Scientist: The target is a probable [Fe-S]-dependent transcriptional repressor from Klebsiella pneumoniae, and the binder is a 78-residue minibinder.

Target sequence: MASLMEVRDMLALQGRMEAKQLSARLQTPQPLIDAMLERMEAMGKVVRISETSEGCLSGSCKSCPEGKAACRQEWWALR

Starting design: PPSKDNPSPRLRRKIVRDIVEFYKEEGREAKKRGEELSIDADDKAVRMIMKKYGEQVSDYKAYKLLNEAEAVFKAENN

Predicted complex (target, then binder):
């Protein structure tokens, strides 16, 4: 089971990461990673960074495998 | 129906109370060292809850309850 300290250390090492990347790297179910990140965000220790995928900048979100909602990419980083 | 991710209201209140009391003890010890509560305290709180209630609550839910417990703790802090 991962810990908040392990999530913090991974973000410090990597800079920014998606929740699914943290889940894979820490071998931890993504719902648990999401809960941990939300807790750290509430404490002001991490920030959520929302970006549009480059493929969606041209207005071609229909070509994204997961549709328009999935064209946004969320990153997490230490504050 | 109750599950590990959605414990009964009675169990949830008991868990939140235990976390609040843990924060009070950790806060007194941190103050003795001139420190503030940290994410280490949260990890310790979840480990305590999983030791006491791990057959009835998931680690996912324990982490979710930390925000509720912190709100109660701050409301009770004199």
């Amino acid at each position: 089971m991962a810990s908040l300290m392990e999530v913090r250390d991974m973000l410090a090492l990597q800079g920014r990461m998606e929740a699914k990347q943290l889940s894979a790297r820490l071998q931890t179910p993504q719902p648990l990673i999401d809960a941990m990140l939300e807790r750290m965000e509430a404490m002001g220790k991490v920030v959520r960074i929302s970006e549009t995928s480059e493929g969606c900048l041209s207005g071609s979100c229909k070509s994204c495998p997961e549709g328009k909602a999935a064209c946004r990419q969320e990153w997490w980083a230490l504050r | 129906p109750p599950s590990k991710d959605n414990p009964s209201p009675r169990l949830r209140r008991k868990i939140v109370r235990d976390i609040v009391e843990f924060y009070k003890e950790e806060g007194r010890e941190a103050k003795k060292r001139g420190e503030e509560l940290s994410i280490d305290a949260d990890d310790k709180a979840v480990r305590m809850i999983m030791k006491k209630y791990g057959e009835q609550v998931s680690d996912y839910k324990a982490y979710k309850l930390l925000n509720e417990a912190e709100a109660v703790f701050k409301a009770e802090n004199n």

How does the binder sit?

Colleague: All structures and binding effects here are computed, not measured. On binder helix 2, I39 lies against target L4, M5, R8 and M43, while binder D43 hydrogen-bonds to the backbone of target L4 and M5. On helix 3, Y60 and Y63 together cover target L4, P31, L32, A35 and M36. Target R39 forms salt bridges with binder D42 and E70 and hydrogen bonds with binder Y23 and N67.

Scientist: What does N67Q do to the binder?

Colleague: It is predicted to boost binding slightly, and the variant becomes the incumbent, the best design so far. Both amides hydrogen-bond to target R39 from helix 3, though the longer glutamine may reach it more comfortably.

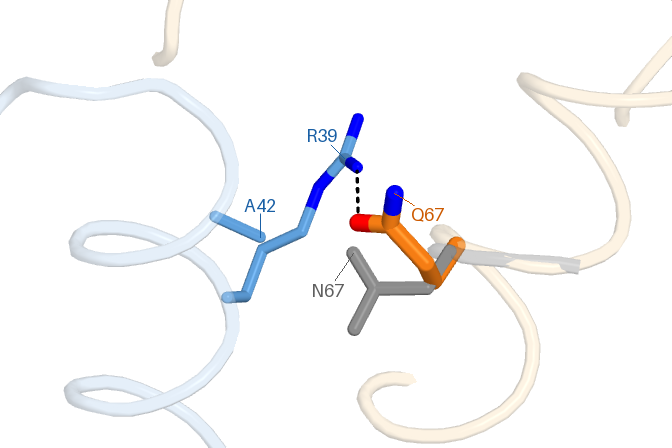
N67Q near target R39 and A42, with the old side chain gray, the new one orange and target residues blue. Dashes in these pictures mark polar contacts in a single prediction; the text follows the consensus of the predictions, so the two can differ.

Scientist: And adding S38G/I39L?

Colleague: The pair is expected to enhance affinity and is carried forward. Leucine keeps target L4, R8 and M43 but trades M5 for M40, and binder D42 gains contact with target M43. Loop position 38 only grazes that methionine either way. Leucine may fit the hydrophobic patch better, or glycine may ease the turn into helix 2, but their effects aren't separated.

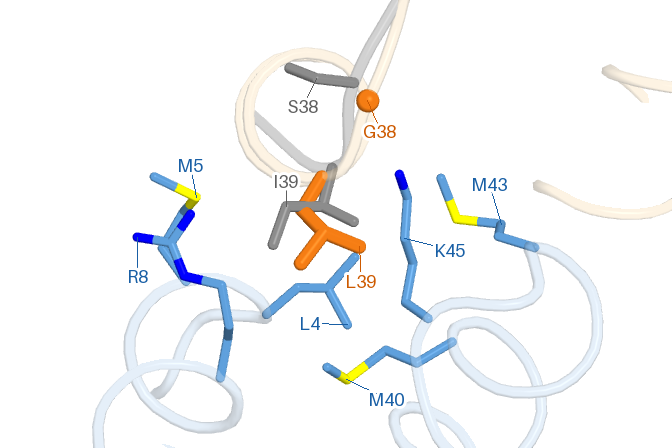
S38G/I39L with target L4, M5, R8, M40, M43 and K45.

Scientist: What about D40E/Y60A?

Colleague: That is computed to be slightly favorable, giving a new incumbent. Binder E40 rests against target M5, which the shorter aspartate hardly reaches. Binder A60 keeps target L32 but gives up P31 and A35. Elsewhere, binder Y23 regains its hydrogen bond to target R39, and binder K64 loses its salt bridge to target E38. The gains may just outweigh the losses.

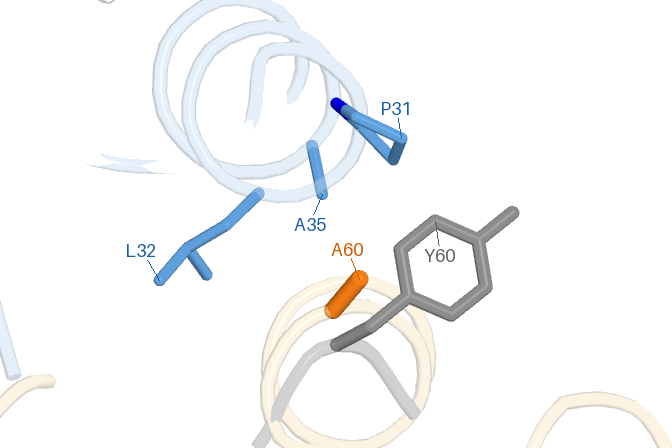
Y60A beside target P31, L32 and A35.

Scientist: How does L39F/D43F fare?

Colleague: It is predicted to diminish binding, so the incumbent stays. Binder F39 adds target M5 and K45 to leucine's contacts, but binder F43 loses the hydrogen bonds to the backbone of target L4 and M5. A carboxylate can accept bonds from exposed amides at the start of a helix, and a phenyl ring cannot replace it. That may explain the decline, although crowding at binder position 39 could contribute.

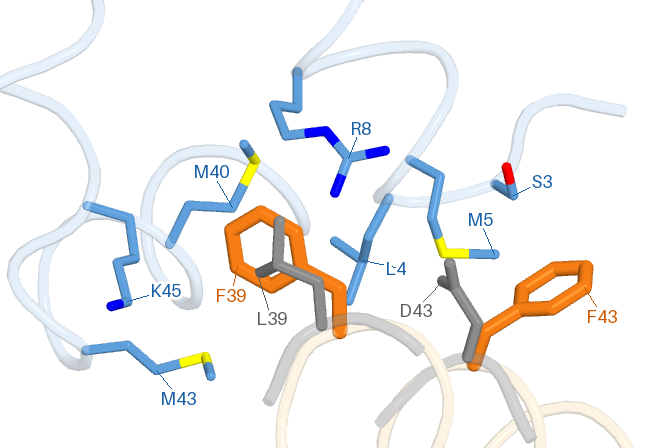
L39F/D43F with target S3, L4, M5, R8, M40, M43 and K45.

Scientist: And E25A/K44R?

Colleague: Predicted binding is essentially unchanged, and neither edit is kept. These positions, on helices 1 and 2, have no lasting contact with the target before or after. Binder Q67 loses its bond to target R39 and meets A42, while binder L39 picks up target M5.

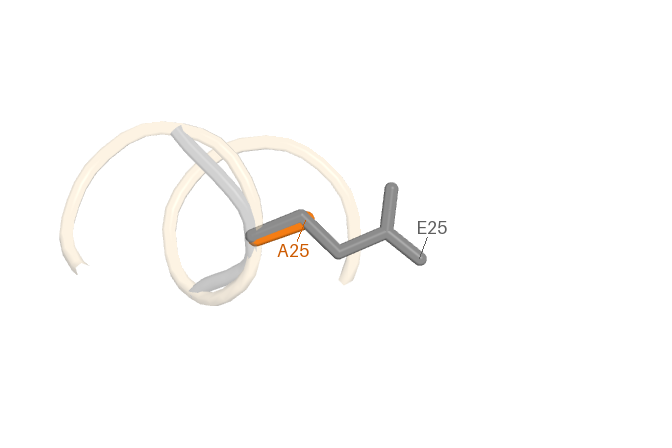
E25A, with no target residue close enough to be drawn.

Scientist: What if L39I/A60Y restores those starting residues?

Colleague: The variant is computed to be neutral and is not adopted. Isoleucine swaps target M40 for M5, and tyrosine recovers target P31 and A35. Binder K64 bridges to target E38 again, while binder Y23 lets go of target R39. Covering more surface brings no evident benefit here.

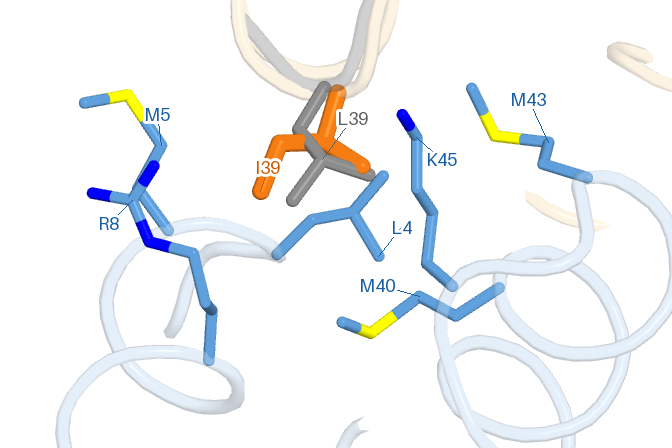
L39I among target L4, M5, R8, M40, M43 and K45.

Scientist: What happens with D59M/Y63E?

Colleague: It is predicted to be severely damaging and is dropped. In the incumbent, D59 touches target M1 and L32, and Y63 lies across target L4, L32, A35 and M36. The variant cannot be placed reliably on the target, so its contacts are unknown. Putting a charge where a ring covers hydrophobic surface is a plausible cause, but both edits are suspects.

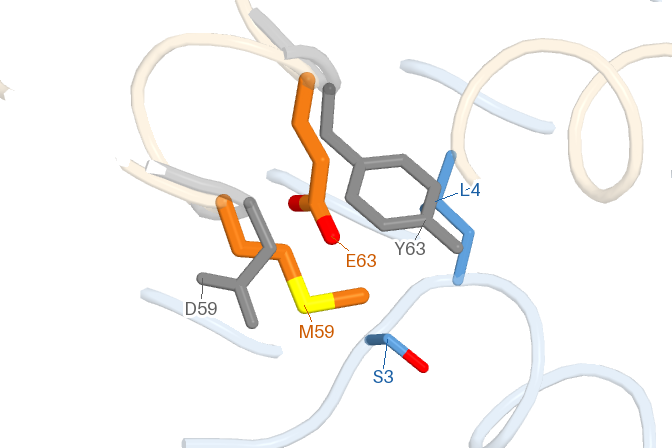
D59M/Y63E near target S3 and L4, with the old binder laid onto the new pose.

Scientist: How about R17K/L39I?

Colleague: Expected affinity stays about level, and the incumbent stands. Neither arginine nor lysine at binder position 17 engages the target steadily. Isoleucine again exchanges target M40 for M5, suggesting that this patch accepts either branched side chain.

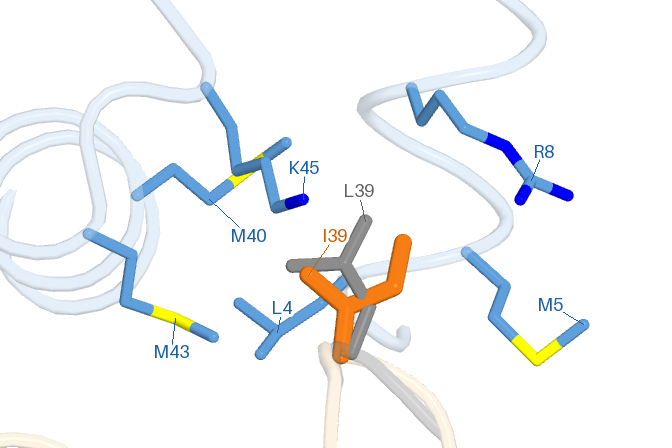
L39I with target L4, M5, R8, M40, M43 and K45.

Scientist: And V16I/D59M?

Colleague: This is predicted to be tolerated, with no gain to carry forward. Position 16 on helix 1 stays out of the interface, and binder M59 keeps target L32 while losing M1. Since methionine is acceptable here, Y63E looks the likelier source of the damage in D59M/Y63E.

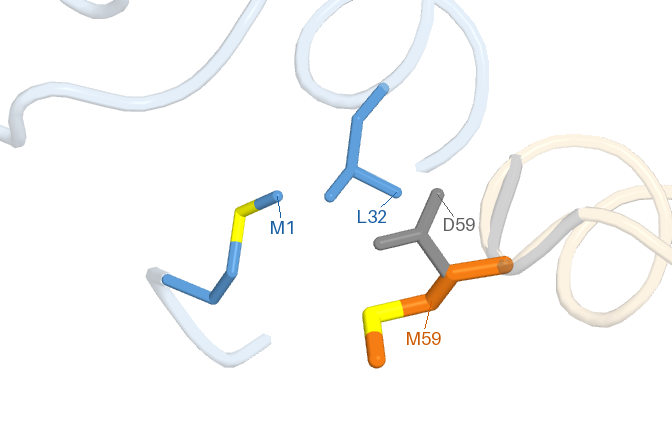
D59M beside target M1 and L32.

Scientist: What does L39Q/R47F do?

Colleague: It leaves computed binding about the same, so the incumbent remains. Glutamine loses target R8 and M40, keeps L4 and M43, reaches K45 and hydrogen-bonds to the L4 backbone. That bond may compensate for lost hydrophobic contact. On helix 2, binder R47 only brushes target M1, and phenylalanine finds no stable partner.

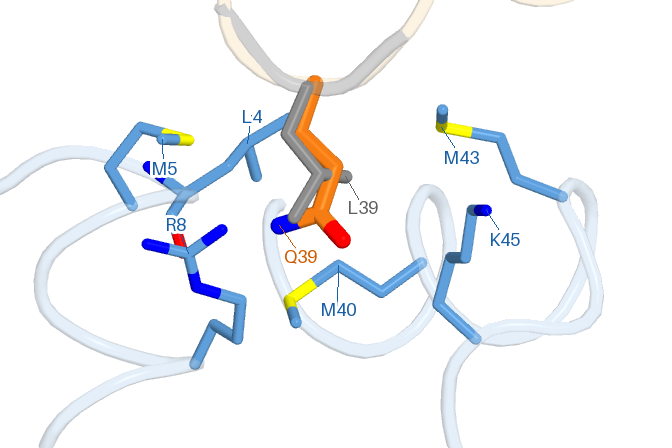
L39Q among target L4, M5, R8, M40, M43 and K45.

Scientist: What about E40I/Y63L?

Colleague: The pair is expected to reduce affinity and is set aside. Binder I40 touches target M5 as glutamate does. Binder L63 retains target L4, A35 and M36 but misses L32, and binder K64 slips off target A35. Leucine may be too small to span the surface tyrosine covers, though E40I could share the blame.

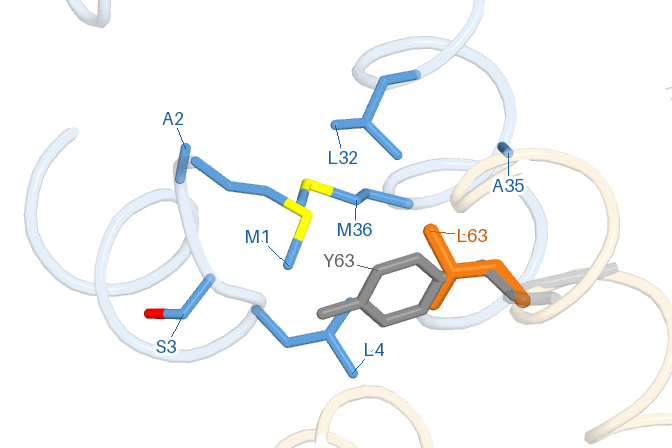
Y63L with target M1, A2, S3, L4, L32, A35 and M36.

Scientist: And L39I/Q67N?

Colleague: No real change in binding is predicted, and the incumbent holds. Isoleucine contacts target M5 in place of M40, and asparagine preserves the hydrogen bond to target R39. Any advantage of glutamine seems small.

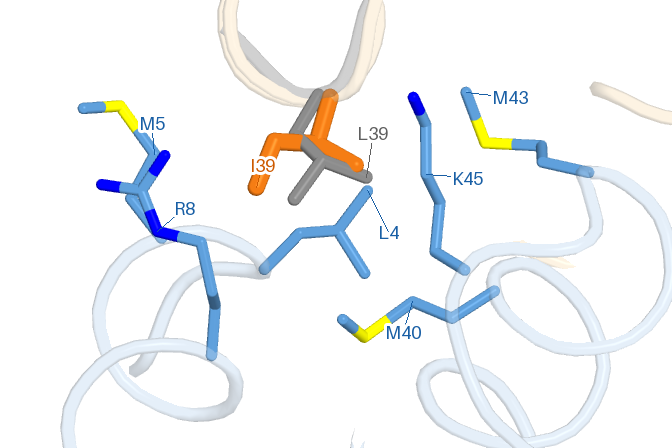
L39I near target L4, M5, R8, M40, M43 and K45.

Scientist: How does V46L compare?

Colleague: It is computed to be neutral and is not kept. This helix 2 valine skims target M1, while leucine makes no persistent contact. Other contacts shift and may cancel out: for example, binder K64 gains its salt bridge to target E38, while binder Q67 loses its bond to target R39.

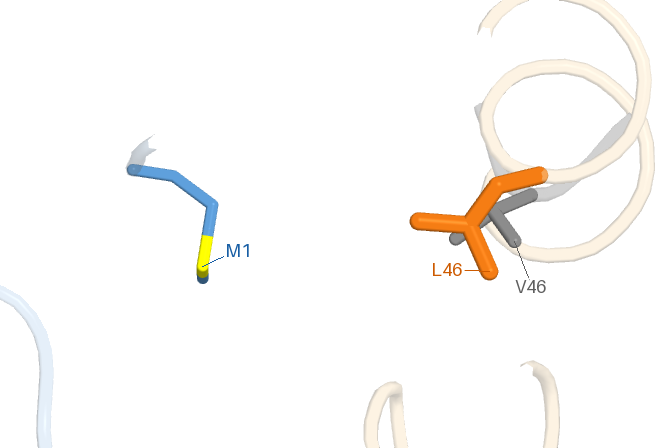
V46L near target M1.

Scientist: What does E70D change?

Colleague: Very little in predicted affinity, so glutamate stays. The shorter aspartate still forms the salt bridge from helix 3 to target R39 and also lies against it. The charge may matter more than side-chain length.

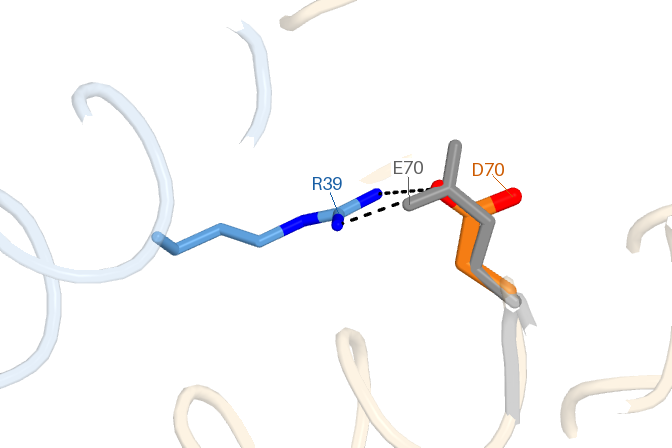
E70D beside target R39.

Scientist: And D42V/E70Y?

Colleague: That variant is computed to be strongly unfavorable and is discarded. Valine still touches target L4 and M43, and tyrosine leans on target R39, but both salt bridges to that arginine vanish, as does the hydrogen bond from binder Y23. Leaving an interface arginine without its acidic partners is probably costly, although neither edit's share is isolated.

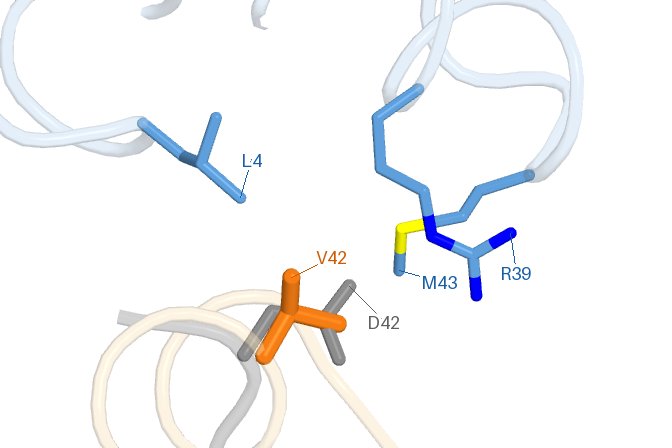
D42V with target L4, R39 and M43.

Scientist: What about D59A?

Colleague: It is predicted to be tolerated, without displacing the incumbent. Alanine keeps target L32 and loses M1, just as methionine does, so this position appears not to need an acid. The bond from binder Y23 to target R39 also goes, at no apparent cost.

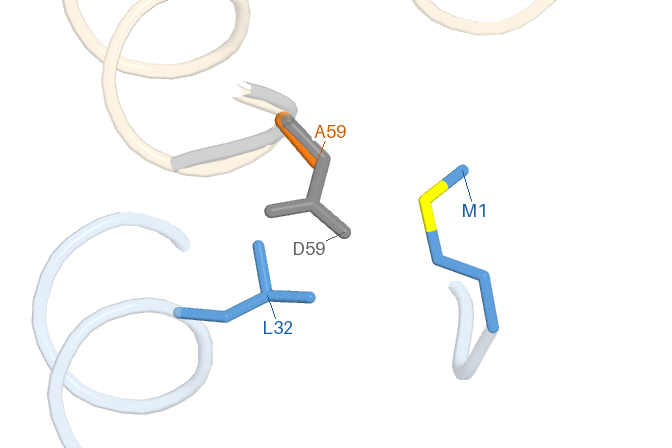
D59A beside target M1 and L32.

Scientist: And Q67T?

Colleague: Modelled binding is about equal, and glutamine is retained. Threonine's hydroxyl can stand in for the amide, and the hydrogen bond to target R39 persists, though the one from binder Y23 drops away.

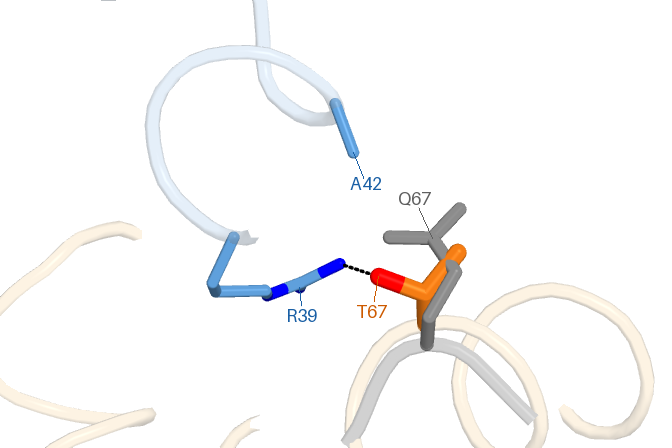
Q67T near target R39 and A42.

Scientist: Which design comes out best overall?

Colleague: The one carrying S38G/I39L/D40E/Y60A/N67Q. It is predicted to bind far better than the start, with a confidently modelled interface.

Final design: PPSKDNPSPRLRRKIVRDIVEFYKEEGREAKKRGEELGLEADDKAVRMIMKKYGEQVSDAKAYKLLQEAEAVFKAENN

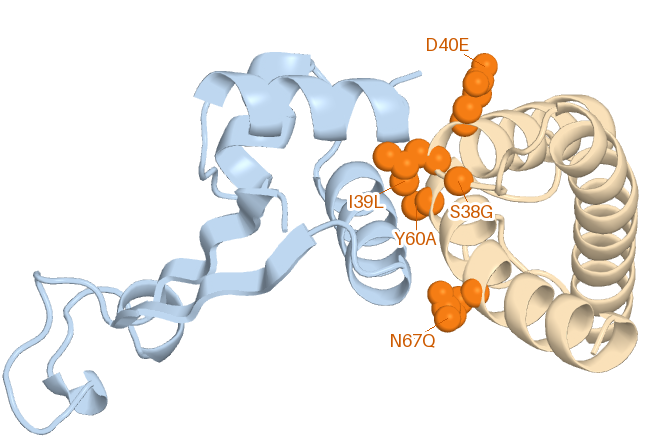
The final complex, with the target pale blue, the binder pale orange and side chains that differ from the start as orange spheres.

Scientist: So what does this target want from a binder?

Colleague: The predictions favor acidic partners for target R39, supplied by binder D42 and either glutamate or aspartate at 70. A hydrogen-bonding side chain at binder position 67 accompanies them, with glutamine, asparagine and threonine all serving. They also favor a broad ring like binder Y63 across target L4, L32, A35 and M36, and an acceptor like binder D43 at the backbone of target L4 and M5. The importance of the acids and the ring is inferred from paired edits.

Binder position 39 suits a medium-sized side chain against target L4 and M43, whether leucine, isoleucine or glutamine, and glutamate at binder position 40 reaches target M5. Binder positions 59 and 60 are permissive, even accepting alanine. The predictions argue against removing both acids around target R39, replacing binder Y63 with something smaller or charged, and putting bulky aromatics at binder positions 39 and 43 together.